The target is an acyltransferase from Phycisphaerae bacterium.

Target sequence: MKCGIRVRVRRSVVIDKPWNVEVDDLVMFGDGAIVNAGEKITIGKRTTISQYAMLITVSGTTESGGKLDVRKEIKIEDDCWVASDAVVLPGSVIEEGVVVGARGCVDGRLPRWKICTGEPAVPRGDRVLYGTT

Starting minibinder, 70 residues: SASEDELLEFLEDSLDDLREMLEFFDEEDITEPFISMLREVERLLDEIEEDDEEVREIKRELRELMRRIQ

Co-folded model of the target and the binder:
């Protein structure tokens, strides 16, 4: 796994195919997070992947249990918070500053500086930048 | 309405998430993102005008977390 400085990864985190994963500075992975990188996953600076969150680049089963490969990259930009038990599906783009609420299911592009929740996760409110006066 | 219950649930979940994350990183490592998230929780709590026990408990948990990182 290519990683920046001060990246924190709990021992219980599972990373499949770490050569497809690139994480920038100060990224944190909480206990039980699953990173399934059949395709490329990039994670920007200061982003947190919280407990038991799942990043999935390859998904799909048919009703018969056959394999239907949806294989698409995941991009998570800077300053995001992907909360506990959230699932990020293939092809998702989580733009800068997004919060994905606990147990949220991300399928698509989430617009910058929004709080997004639900299944599917959709913008519910604006996030305020830290440090504004 | 369900939207107010959903907001309270999001706030409780967010505080639990932040508390668990605090167990594995030093305050020096990732303070800005953590503080930013705490401030978002605080701002959203201020939008709730009710002052019942549930809201008070969430505010107490927020204050405890803010104290631990100071």

All structures and effects here are computed predictions, with no laboratory measurement behind them.

## Mutant 1

Note on Asp17Leu/Ser36Tyr: predicted binding falls sharply. In the parent sequence, binder Asp17 hydrogen-bonds to target Ser50 and Trp81 from helix 1, and binder Ser36 to target Arg127 from helix 2. Leucine's side chain cannot hydrogen-bond and tyrosine may be too bulky, but the mutant has no reliable placement, and neither mutation can be blamed alone.

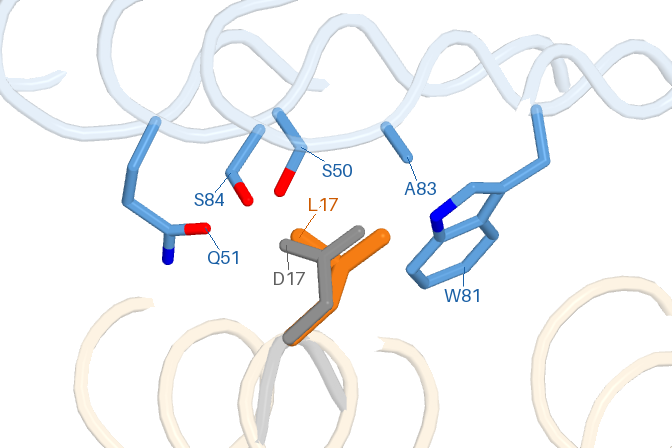
Asp17Leu laid onto the parent pose near target Ser50, Trp81 and Ala83, with the old side chain gray, the new one orange and target residues blue. Throughout, dashed lines are the polar contacts of just the one model drawn; the text follows the consensus of the predictions, so the two can differ.

## Mutant 2

Introduce Met37Ser/Arg39Gln and the result is a steep decline in predicted binding. These helix 2 positions originally rest against target Val99 and Tyr130, respectively. Shorter side chains plausibly cover less of that surface, though the mutant complex is too uncertain to show it. The parent sequence stays.

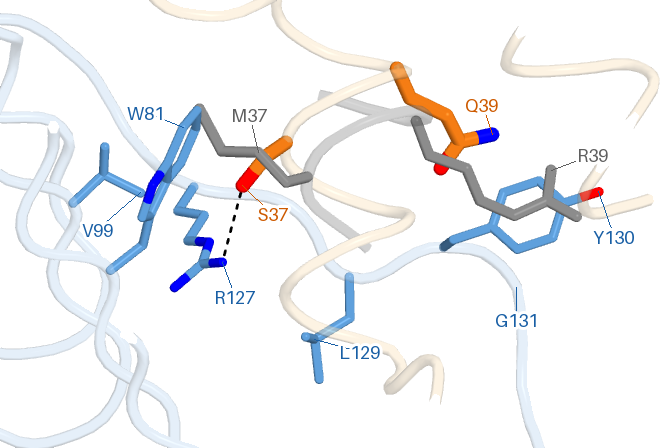
Met37Ser/Arg39Gln near target Trp81, Val99, Arg127 and Tyr130.

## Mutant 3

Phe10Gln/Glu20Asp is predicted to be highly detrimental to binding, relative to the parent sequence. On helix 1, binder Phe10 covers target Val99, Gly101, Ile115 and Thr117, whereas binder Glu20 only grazes target Gln51. No dependable bound arrangement emerges, probably because polar glutamine is a poor match for that largely nonpolar patch. Neither mutation is kept.

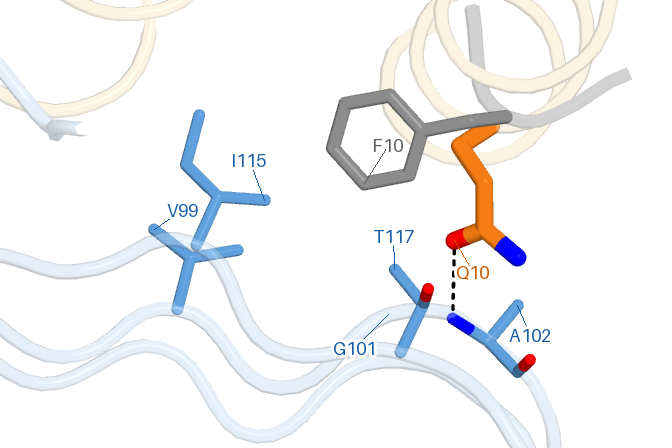
Phe10Gln beside target Val99, Gly101, Ile115 and Thr117.

## Mutant 4

With Ala2Met in place, modelled binding is stronger than for the parent sequence. Alanine in the binder's N-terminal loop makes no lasting contact, while methionine reaches target Arg124. The longer, flexible side chain probably helps by burying extra surface. Elsewhere, binder Asp29 gains packing against target Arg8, and binder Asp17 loses it against target Ala83. Ala2Met joins the parent sequence.

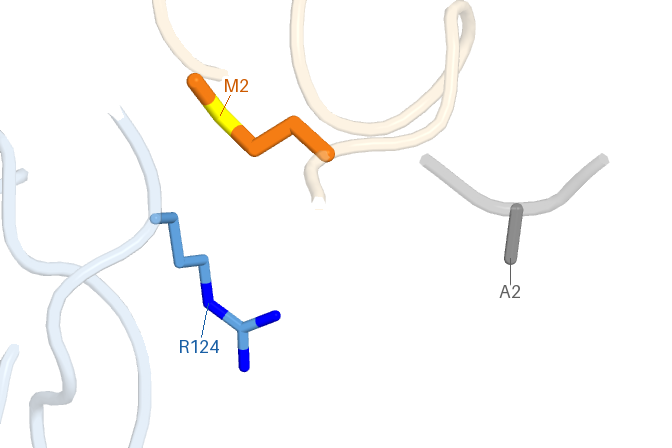
Ala2Met beside target Arg124, with the old binder laid onto the new pose.

## Mutant 5

Predicted effect of Phe10Leu/Leu18Phe on target engagement: greatly reduced. In the parent sequence, binder Phe10 lies on target Val99, Gly101 and Ile115, and binder Leu18, further along helix 1, on target Trp81. The mutant cannot be placed with confidence. Both sites remain hydrophobic, so shape may be at fault, through a gap at 10 or crowding at 18. The pair is dropped.

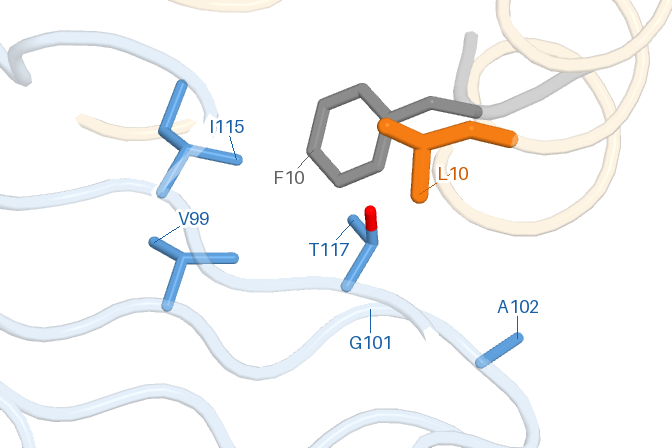
Phe10Leu near target Val99, Gly101 and Ile115.

## Mutant 6

Given Glu40Gln, computed binding stays about level. Glutamate on helix 2 touches target Ile115 and Arg127; glutamine touches target Arg127 and Val128 and hydrogen-bonds to the latter's backbone. Meanwhile, binder Arg43 loses its hydrogen bond to the backbone of target Asp126. These changes may cancel, and the charge seems dispensable. The parent sequence keeps Glu40.

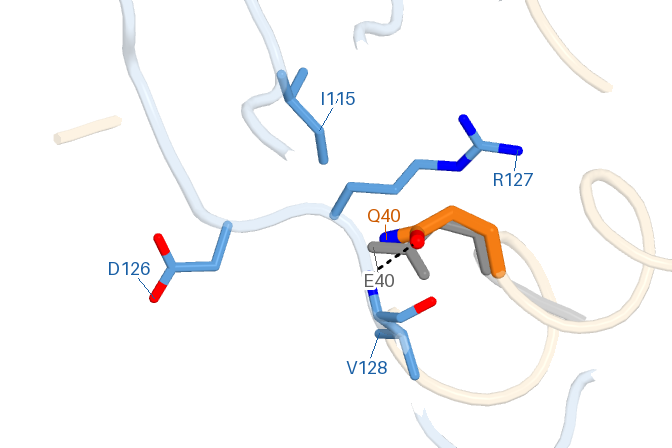
Glu40Gln with target Ile115, Asp126, Arg127 and Val128.

## Mutant 7

Note on Met2His/Phe25Leu: predicted binding goes far down. Before mutation, binder Met2 leans on target Arg124, and binder Phe25, in the loop after helix 1, on target Arg8, Arg10 and Met28. An aromatic face suits arginine and methionine neighbours, so leucine may substitute poorly. With histidine introduced too and no trustworthy complex, the cause stays open. Both mutations are discarded.

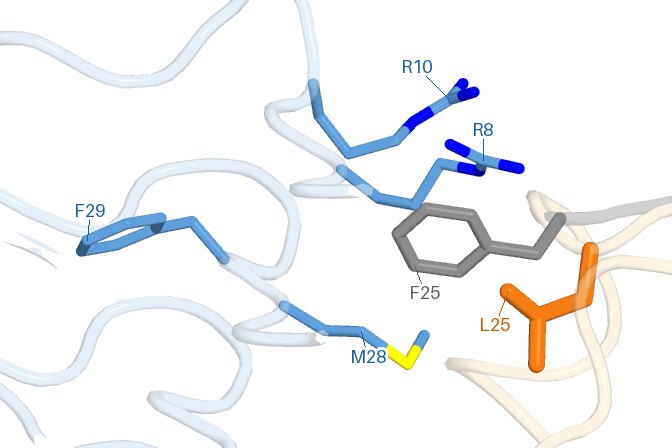
Phe25Leu laid onto the parent pose near target Arg8, Arg10 and Met28.

## Mutant 8

Introduce Glu20Asp alone and there is little shift in predicted binding. Glutamate lies against target Gln51, which the shorter aspartate hardly reaches, so that contact appears to matter little. This points to Phe10Gln as the damaging half of mutant 3. The parent sequence is unchanged.

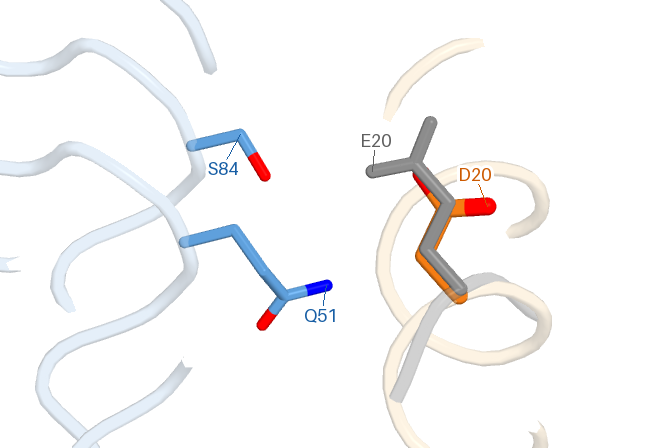
Glu20Asp near target Gln51 and Ser84.

## Mutant 9

Phe10Met is expected to be severely detrimental to binding, relative to the parent sequence. Without the ring over target Val99, Gly101 and Ile115, the binder finds no convincing placement. Glutamine, leucine and methionine have all appeared here in much poorer mutants, suggesting that the patch around the target's glycine needs a broad, flat side chain. Binder Phe10 stays.

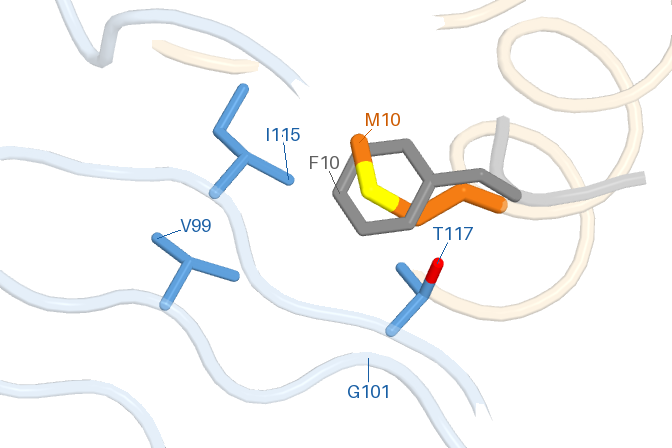
Phe10Met with target Val99, Gly101, Ile115 and Thr117.

## Mutant 10

With Glu32Leu/Phe34Tyr in place, predicted binding is about the same as for the parent sequence. Binder Glu32 only skims target Arg46 and Tyr130, and leucine makes no stable contact; either ring at 34 just brushes target Trp81. Both helix 2 positions look peripheral here. Added packing by binder Asp17 and Met21 brings no evident benefit, and the pair is not retained.

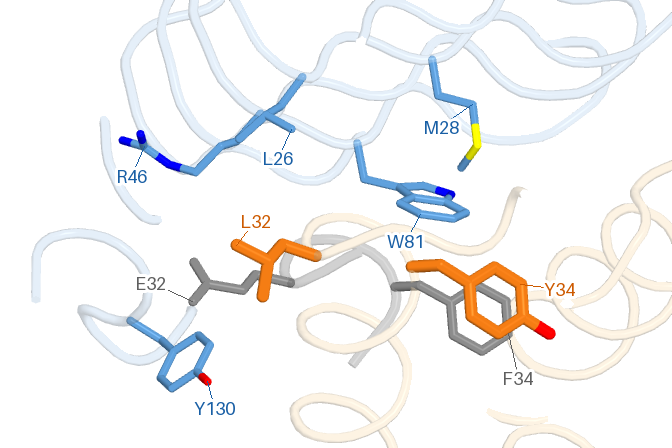
Glu32Leu/Phe34Tyr near target Met28, Arg46, Trp81 and Tyr130.

## Mutant 11

Modelled effect of Asp17Lys on target engagement: much reduced. In the parent sequence, binder Asp17 hydrogen-bonds to target Trp81 and to the side chain and backbone of target Ser84. Lysine is longer, positive and unable to accept those bonds, and it yields no reliable complex. Together with mutant 1, this suggests that the site needs a compact acceptor. Aspartate stays.

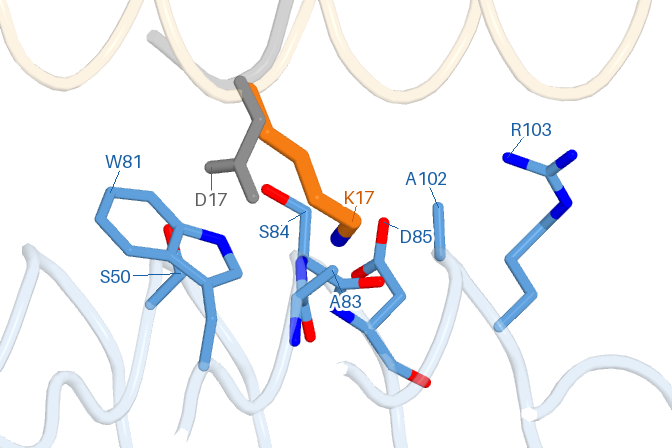
Asp17Lys laid onto the parent pose near target Ser50, Trp81, Ser84 and Arg103.

## Mutant 12

Given Phe24Gln/Ile30Ser, predicted binding rises greatly. At the end of helix 1, binder Gln24 keeps phenylalanine's packing and main-chain hydrogen bond with target Arg10. It also meets target Asp31, hydrogen-bonding to that residue's backbone and to target Gln51. On helix 2, binder Ser30 lightly touches target Arg6, Leu26 and Met28, where isoleucine had no persistent contact.

Binder Asp17 and Met21 also pick up target Gln51, though the methionine leaves target Met28. An amide plausibly suits this polar edge better than a ring, but the serine's contribution cannot be separated out. Both mutations enter the parent sequence.

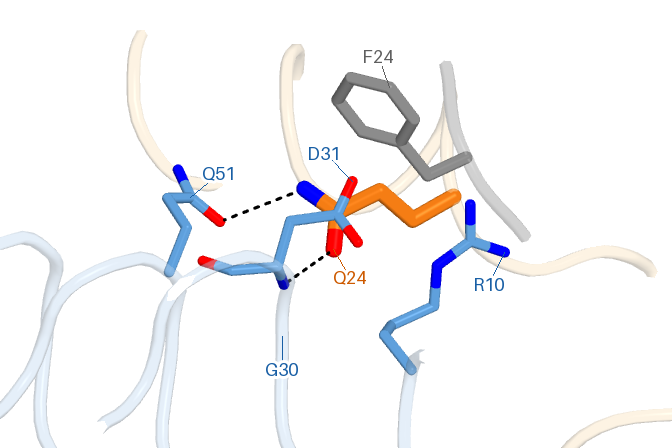
Phe24Gln with target Arg10, Gly30, Asp31 and Gln51.

## Mutant 13

Note on Met21Gln: computed binding goes down. Binder Met21, on helix 1, nestles among target Gly30, Ser50, Gln51 and Trp81. Glutamine still touches the tryptophan and hydrogen-bonds to target Ser50 and Gln51, but gives up the other packing. Those bonds probably fail to repay the cost of taking an amide out of water. Even a new salt bridge from binder Glu6 to target Arg124 does not compensate, and methionine stays.

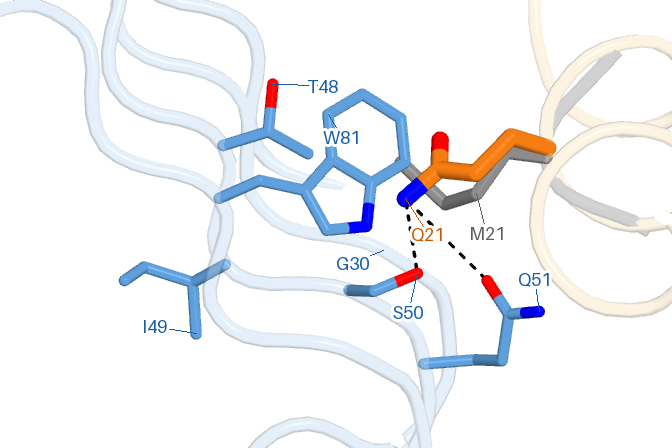
Met21Gln among target Gly30, Ser50, Gln51 and Trp81.

## Mutant 14

Introduce Glu27Asp/Pro33Ile and predicted binding improves. Binder Asp27 forms a salt bridge from the loop to target Arg8, where glutamate had no settled partner. On helix 2, isoleucine keeps proline's contact with target Met28 but not target Trp81. Elsewhere, binder Ser14, Glu20 and Met21 gain contacts with target Trp81, Gln51 and Met28, respectively, while losses include the bond from binder Ser36 to target Arg127. The salt bridge, a more regular helix without proline, or both could explain the gain. Both mutations are carried forward.

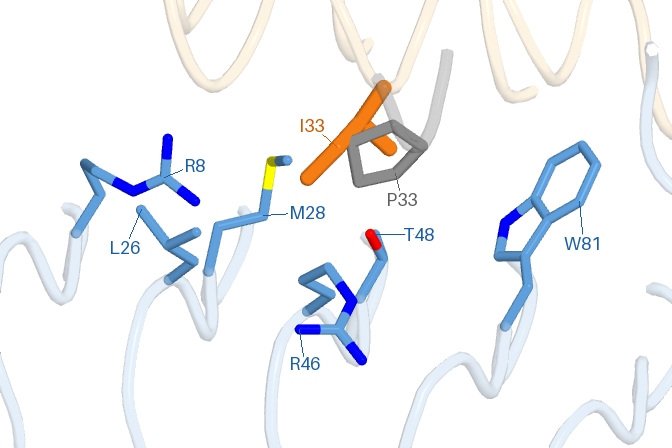
Pro33Ile near target Leu26, Met28, Arg46 and Trp81.

## Mutant 15

Met37Gln/Leu44Val is predicted to be roughly neutral for binding, relative to the parent sequence. Binder Met37 now sits against target Thr48 and Trp81; glutamine hydrogen-bonds to the former and still touches the latter. Further along helix 2, either residue at 44 scarcely reaches target Ile115. Packing gained by binder Met21, Ile33 and Val41 may offset contacts lost by binder Met2 and Asp17. The pair is not kept.

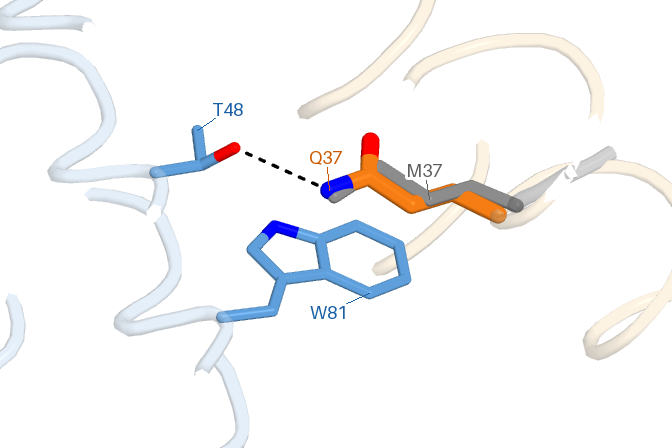
Met37Gln beside target Thr48 and Trp81.

## Mutant 16

With Glu20Ala/Met37Gln in place, modelled binding is close to that of the parent sequence. Binder Ala20 all but loses target Gln51, as binder Asp17 loses its hydrogen bond there, and binder Gln37 retains only target Trp81. Position 20 again looks tolerant, and keeping the tryptophan covered may be enough at 37. The parent sequence stands.

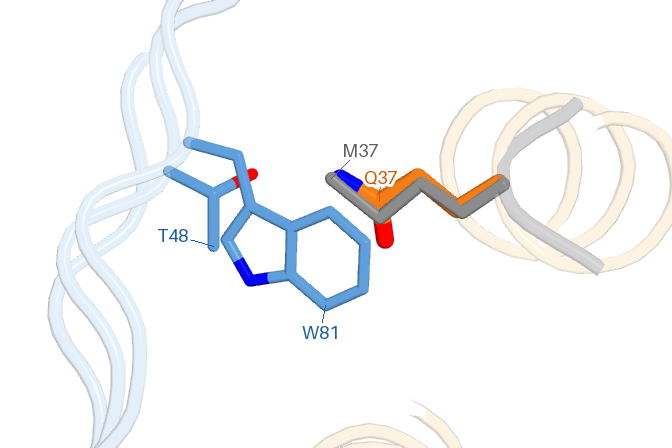
Met37Gln in this mutant, with target Thr48 and Trp81.

## Best design

Mutant 14 is the best overall, carrying Ala2Met/Phe24Gln/Glu27Asp/Ile30Ser/Pro33Ile. It is predicted to bind far better than the starting design, with a confidently modelled interface.

Final sequence: SMSEDELLEFLEDSLDDLREMLEQFDDEDSTEIFISMLREVERLLDEIEEDDEEVREIKRELRELMRRIQ

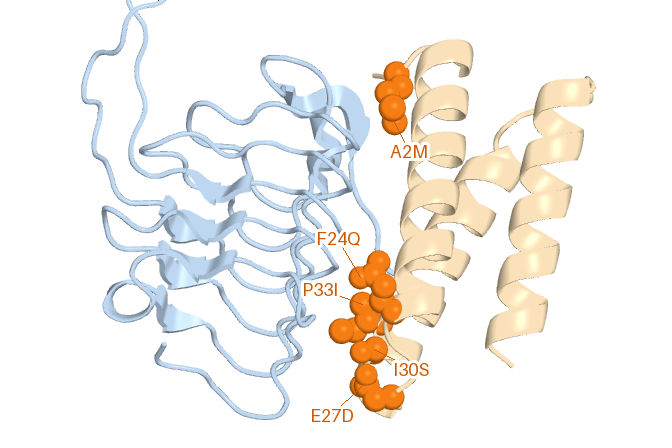
The final complex, with the target pale blue, the binder pale orange and side chains that differ from the start as orange spheres.

## What the target wants

The predictions favor an interface built on binder helix 1: an aromatic ring at 10 over target Val99, Gly101 and Ile115; a short acceptor at 17 among target Ser50, Gln51, Trp81 and Ser84; and a flexible nonpolar side chain at 21. Single mutations support each choice. Binder Leu18 and Phe25 also look worth preserving, though they are changed only in pairs.

Around this core, the predictions favor methionine at binder position 2 against target Arg124. They also favor binder Gln24, bonding to target Asp31 and Gln51, and binder Asp27, pairing with target Arg8, although these share credit with binder Ser30 and Ile33, respectively. Binder positions 20, 32, 34, 40 and 44 tolerate the replacements tried, and 37 accepts glutamine. The changes to avoid, by these predictions, are removing the ring at 10, putting a positive or nonpolar side chain at 17, and trading packing for hydrogen bonds at 21.